Biochemist: The target is SepF, a bacterial cell division protein, here from Fusobacteriaceae, and the binder is a nanobody.

SepF sequence: MVADNNNVDIVFLKPSKFEDCVICAKYIKEDKIVNMNLSQLDDKDSRRVLDYVAGAIFITKADIVNVGNRIFCSVPVNKSFLNETDRESVRDYETEEEIIRG

Starting nanobody: QVQLVESGGGVVQPGRSLRLSCAASGFTFDFFSMGWYRQAPGKQRELVASIASLLGYTNYADSVKGRFTISRDNSKNTMYLQMNSLKPEDTAVYYCARSNSVGGRGPGTVDYWGQGTQVTVSS

Where do they meet?

Structural biologist: On a helical face of SepF including R47, L50 and A54, and the neighbouring strand from D63 to N66. All structures and outcomes here are computed predictions, untested by experiment. Numbering is sequential along each chain. Mutated residues are always the nanobody's, and the partners they touch are SepF's.

Biochemist: What does T28->Y + S101->V do?

Structural biologist: T28 in CDR1 only grazes D43, as S101 in CDR3 does I64. The variant ranks far worse than the start and cannot be placed reliably. One of these spots may lack room for a larger side chain.

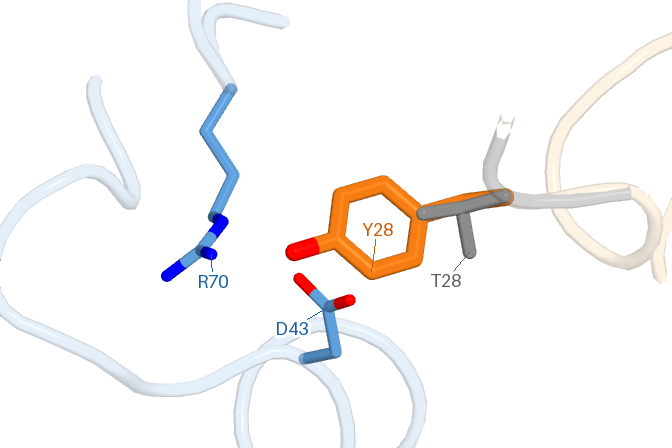
T28->Y on the earlier pose near SepF D43 and R70, with the old side chain gray, the new orange and target residues blue. Dashes in these pictures mark polar contacts in a single prediction; the discussion ignores those that don't recur across predictions.

Biochemist: And P107->I + D111->N, in CDR3?

Structural biologist: P107 has no lasting partner, while D111 lies against the similarly negative D86. The modelled interface improves, making this the running best. I107 also lacks a steady partner, but N111 hydrogen-bonds to D86, so relief of repulsion is the likeliest explanation.

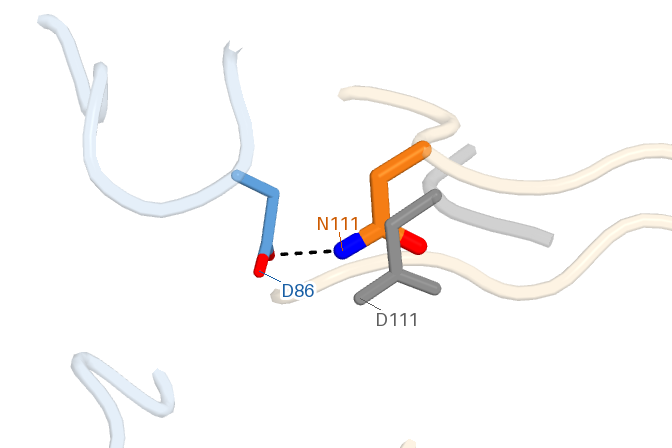
D111->N beside SepF D86.

Biochemist: What about S53->E + V102->W?

Structural biologist: S53 in CDR2 hydrogen-bonds to R47 through both side chain and backbone. V102 pairs its backbone with I64 and nestles among I64, V65, N66 and F72. This comes out far behind in the prediction. The pose shifts and both positions keep only their backbone bonds; tryptophan may be too bulky here.

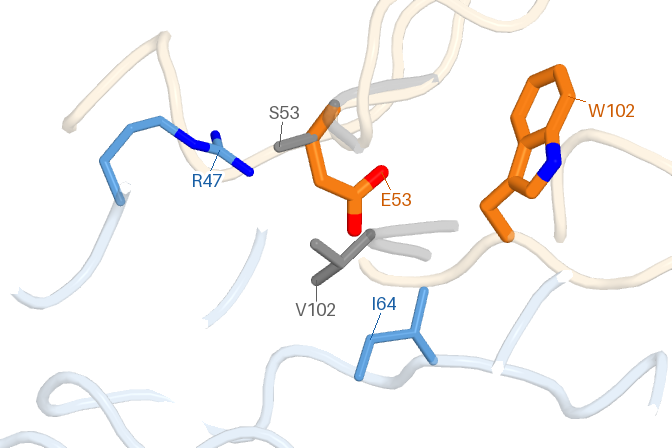
S53->E + V102->W near SepF R47 and I64, with the old binder laid onto the new pose.

Biochemist: How does R105->G + T109->I fare?

Structural biologist: In CDR3, R105 forms a salt bridge with D63 and touches SepF's V77 and R101, while T109 skims Y93 and I99. The variant ranks worse. G105 retains just a backbone bond to D63, I109 has no stable contact, and the nanobody's N111 loses its bond to D86. The lost polar contacts may be responsible.

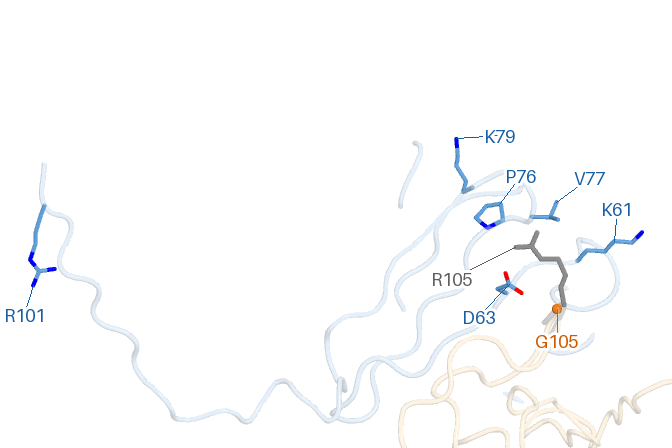
R105->G near SepF D63, V77 and R101.

Biochemist: And N100->Y + G103->S?

Structural biologist: These CDR3 residues pair backbone to backbone with SepF's strand, N100 with N66 and G103 with I64; N100 also touches N83. The ranking is essentially unchanged, so neither mutation is kept. In a shifted pose, Y100 adds V65 and F81, and S103 bonds to D63 instead of I64. The nanobody's V102 leaves V65, so gains and losses may cancel.

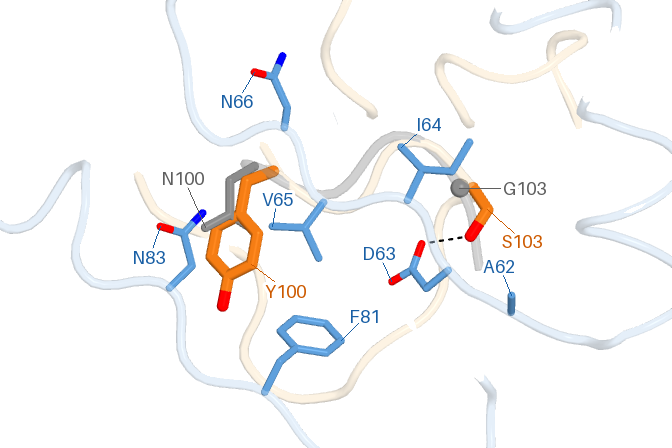
N100->Y + G103->S with SepF D63, V65, F81 and N83.

Biochemist: What happens with D30->Q + L55->M + N100->Y?

Structural biologist: D30's backbone bonds to R47, L55 rests on A54, and N100 meets N66 and N83. The combination is expected to enhance affinity and becomes the running best. The pose shifts, Q30 adds packing against R47, M55 stays on A54, and Y100 covers V65, F81 and N83. Extra buried surface probably helps, though no single mutation can be credited.

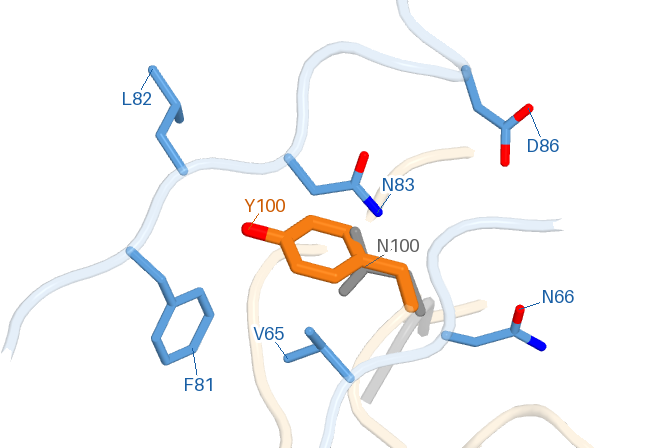
N100->Y among SepF V65, N66, F81 and N83.

Biochemist: From there, F32->M + S53->G + R105->K?

Structural biologist: F32 leans on N66, S53 bonds to R47, and R105 engages D63's charge and V77's backbone. The modelled interface deteriorates sharply. M32 still reaches N66, but G53 keeps only its backbone bond and K105 hardly contacts anything. Losing the serine hydroxyl and arginine's branched hydrogen-bonding group may both matter.

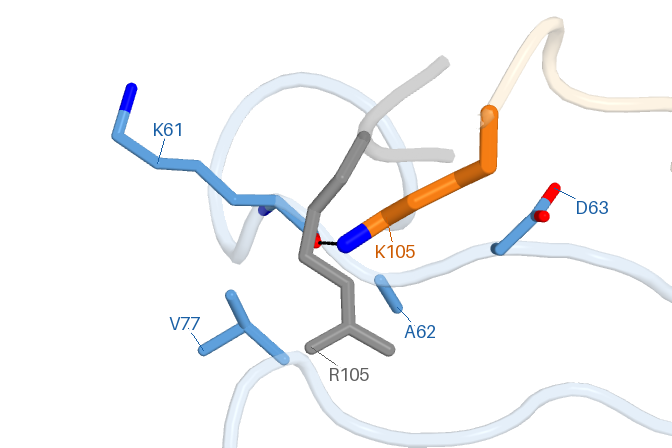
R105->K near SepF K61, D63 and V77, with the old binder laid onto the new pose.

Biochemist: What of T28->V + G103->K + G104->M?

Structural biologist: T28 brushes D43, G103 pairs with I64, and G104 lightly touches A62 and D63. The set is predicted to be harmful. V28 changes little, M104 finds no steady partner, and K103 trades I64 for K61, A62 and D63. The nanobody's V102 comes off V65 and N66, suggesting that long side chains displace the loop.

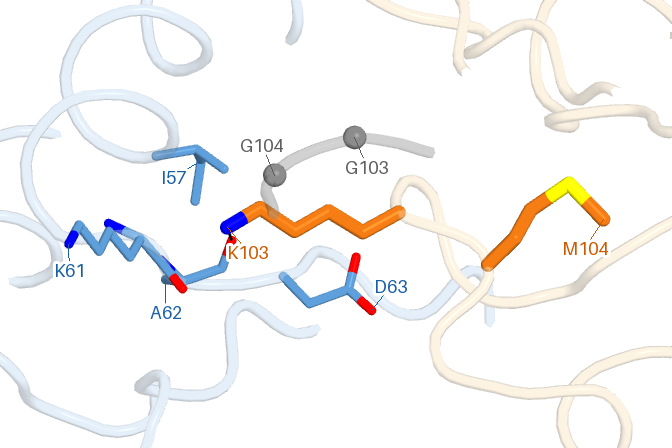
G103->K + G104->M near SepF K61, A62 and D63, with the old binder laid onto the new pose.

Biochemist: And Y57->W + Y100->R?

Structural biologist: Y57 in CDR2 sits against F58, and Y100 against V65, F81 and N83. The pair is predicted to be harmless but brings no gain, so the running best stands. W57 stays on F58, while R100 keeps the N66 pairing and forms a salt bridge with D86, perhaps compensating for the lost ring.

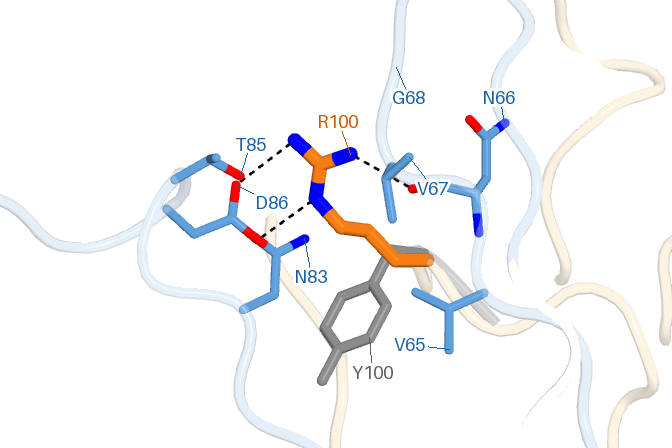
Y100->R with SepF V65, N66, N83 and D86.

Biochemist: How about F31->Y + Y100->N?

Structural biologist: F31 in CDR1 is surrounded by D43, S46, R47, L50 and F72, and Y100 covers the patch around F81. This comes out behind in the prediction. Y31 hydrogen-bonds to D43 but packs against only L50 and F72, and N100 gives up V65 and F81. Either loss of packing could explain it.

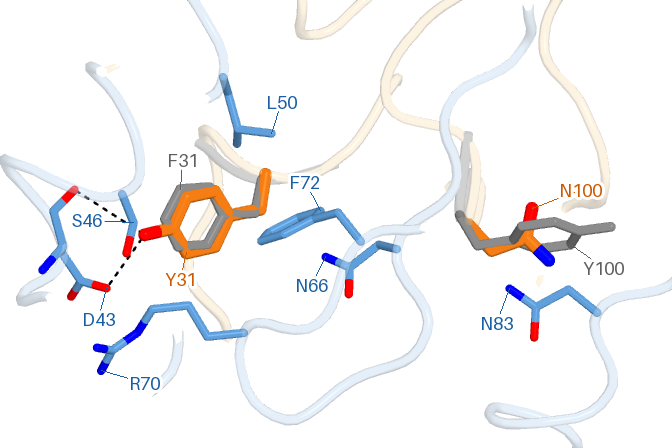
F31->Y + Y100->N with SepF D43, L50, F72 and N83.

Biochemist: What does Q30->D + S53->E give?

Structural biologist: Both existing residues hydrogen-bond to R47. The variant ranks far worse, with no trustworthy pose to interpret. Acids might seem natural partners for arginine, but D30 was compatible with the starting pose, so I suspect glutamate fits poorly at position 53.

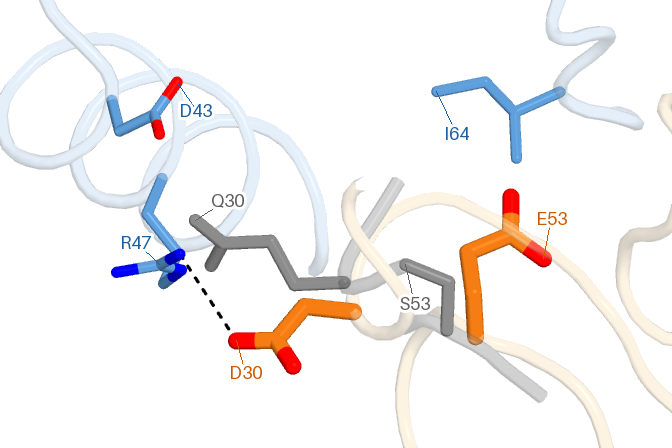
Q30->D + S53->E with SepF D43, R47 and I64.

Biochemist: And V102->L + G103->S?

Structural biologist: V102 sits among I64, V65, N66 and F72, and both backbones pair with I64. This comes out ahead in the prediction and is the new running best. As the pose shifts, L102 leaves V65 and reaches L50 on the helix. The nanobody's S103 and S101 bond to D63, while its R105 loses the salt bridge there. Leucine plausibly fills the hydrophobic space better, though serine may contribute.

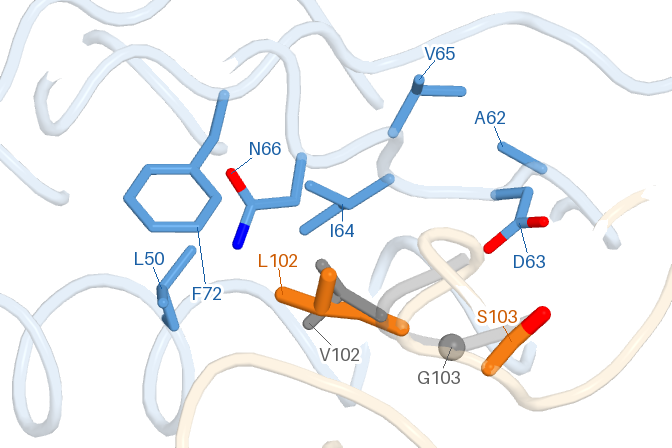
V102->L + G103->S with SepF L50, D63, I64 and F72.

Biochemist: What about L102->H + R105->Y?

Structural biologist: L102 contacts L50, I64, N66 and F72; R105 now rests on K61 and bonds to A62's backbone. The change is expected to reduce affinity greatly. In an altered pose, H102 packs against I64 alone and Y105 moves to SepF's I100. Polar histidine probably suits the greasy pocket poorly.

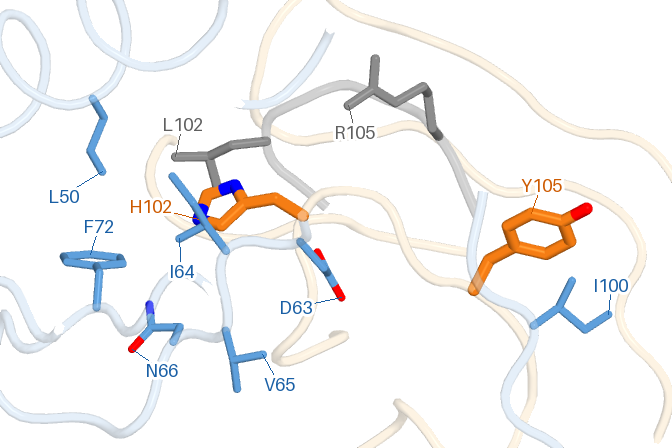
L102->H + R105->Y with SepF L50, I64, F72 and I100.

Biochemist: How does S53->N + Y100->N do?

Structural biologist: S53 holds R47, and Y100 spans V65, F81 and N83. The modelled interface deteriorates badly. The pose moves and N100 contacts only N66. Lost aromatic packing may contribute, but N53 preserves the bonds to R47, so the contacts don't fully explain so large a drop.

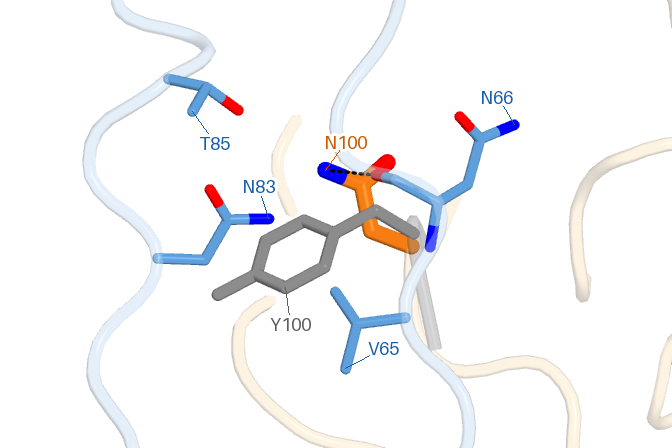
Y100->N near SepF V65, N66 and N83, with the old binder laid onto the new pose.

Biochemist: And Q30->S + F31->L + Y100->N?

Structural biologist: Q30 lies on R47, F31 between the helix and F72, and Y100 on the F81 patch. Together these are predicted to be very harmful, and no dependable pose emerges. Removing both aromatic rings may leave too little to anchor the nanobody.

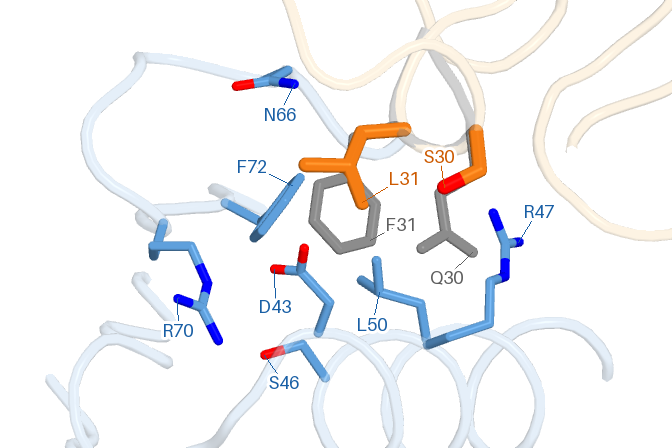
Q30->S + F31->L on the earlier pose near SepF R47, L50 and F72.

Biochemist: What happens with R105->V + N111->A?

Structural biologist: R105 meets K61 and A62, and N111 bonds to D86. The variant ranks worse. V105 has no persistent partner, A111 touches D86 without bonding, and the nanobody's S103 lets go of D63. The missing hydrogen bonds are the likely cost.

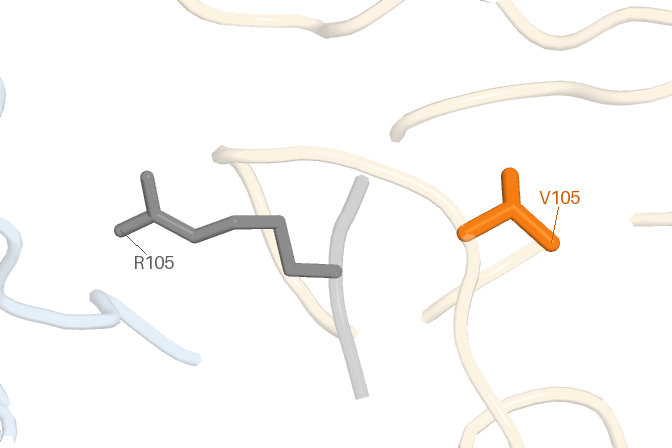
R105->V, with the old binder laid onto the new pose and no SepF residue close enough to draw.

Biochemist: And F32->S + R105->Q?

Structural biologist: F32 presses on N66, with R105 again at K61 and A62. This falls far behind in the prediction. S32 scarcely reaches N66 and Q105 makes no steady contact, so the interface probably loses support from both CDR1 and CDR3.

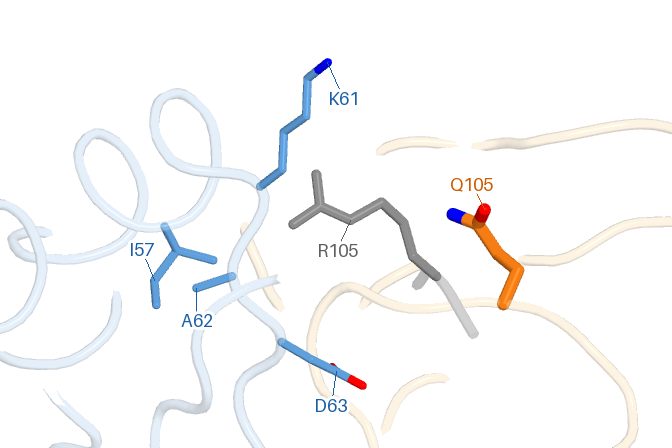
R105->Q near SepF I57, K61, A62 and D63.

Biochemist: Which design is best overall?

Structural biologist: The one carrying D30->Q + L55->M + N100->Y + V102->L + G103->S + P107->I + D111->N. It ranks far better than the start, with a confidently predicted interface.

Final nanobody: QVQLVESGGGVVQPGRSLRLSCAASGFTFQFFSMGWYRQAPGKQRELVASIASLMGYTNYADSVKGRFTISRDNSKNTMYLQMNSLKPEDTAVYYCARSYSLSGRGIGTVNYWGQGTQVTVSS

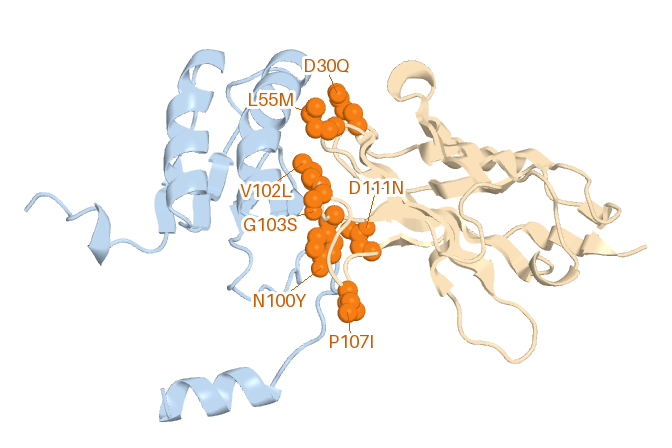
The final complex, with SepF pale blue, the nanobody pale orange and side chains that differ from the start as orange spheres.

Biochemist: So what does SepF want from a binder?

Structural biologist: The mutations came in groups, so individual preferences are inferences. The predictions favor a CDR3 whose backbone pairs with SepF's I64 and N66, with the nanobody's F31 and L102 against SepF's L50 and F72, and its F32 on N66. At nanobody position 100 they favor tyrosine over V65 and F81, though arginine reaching D86 appears tolerated. Around that core they favor a small serine at 53 for R47, serines at 101 and 103 for D63, arginine at 105, and a neutral amide at 111 beside D86.

They disfavor variants with tryptophan or histidine at 102, long side chains at 103 and 104, an acid at 111, or replacements for the nanobody's F31, F32, S53 or R105.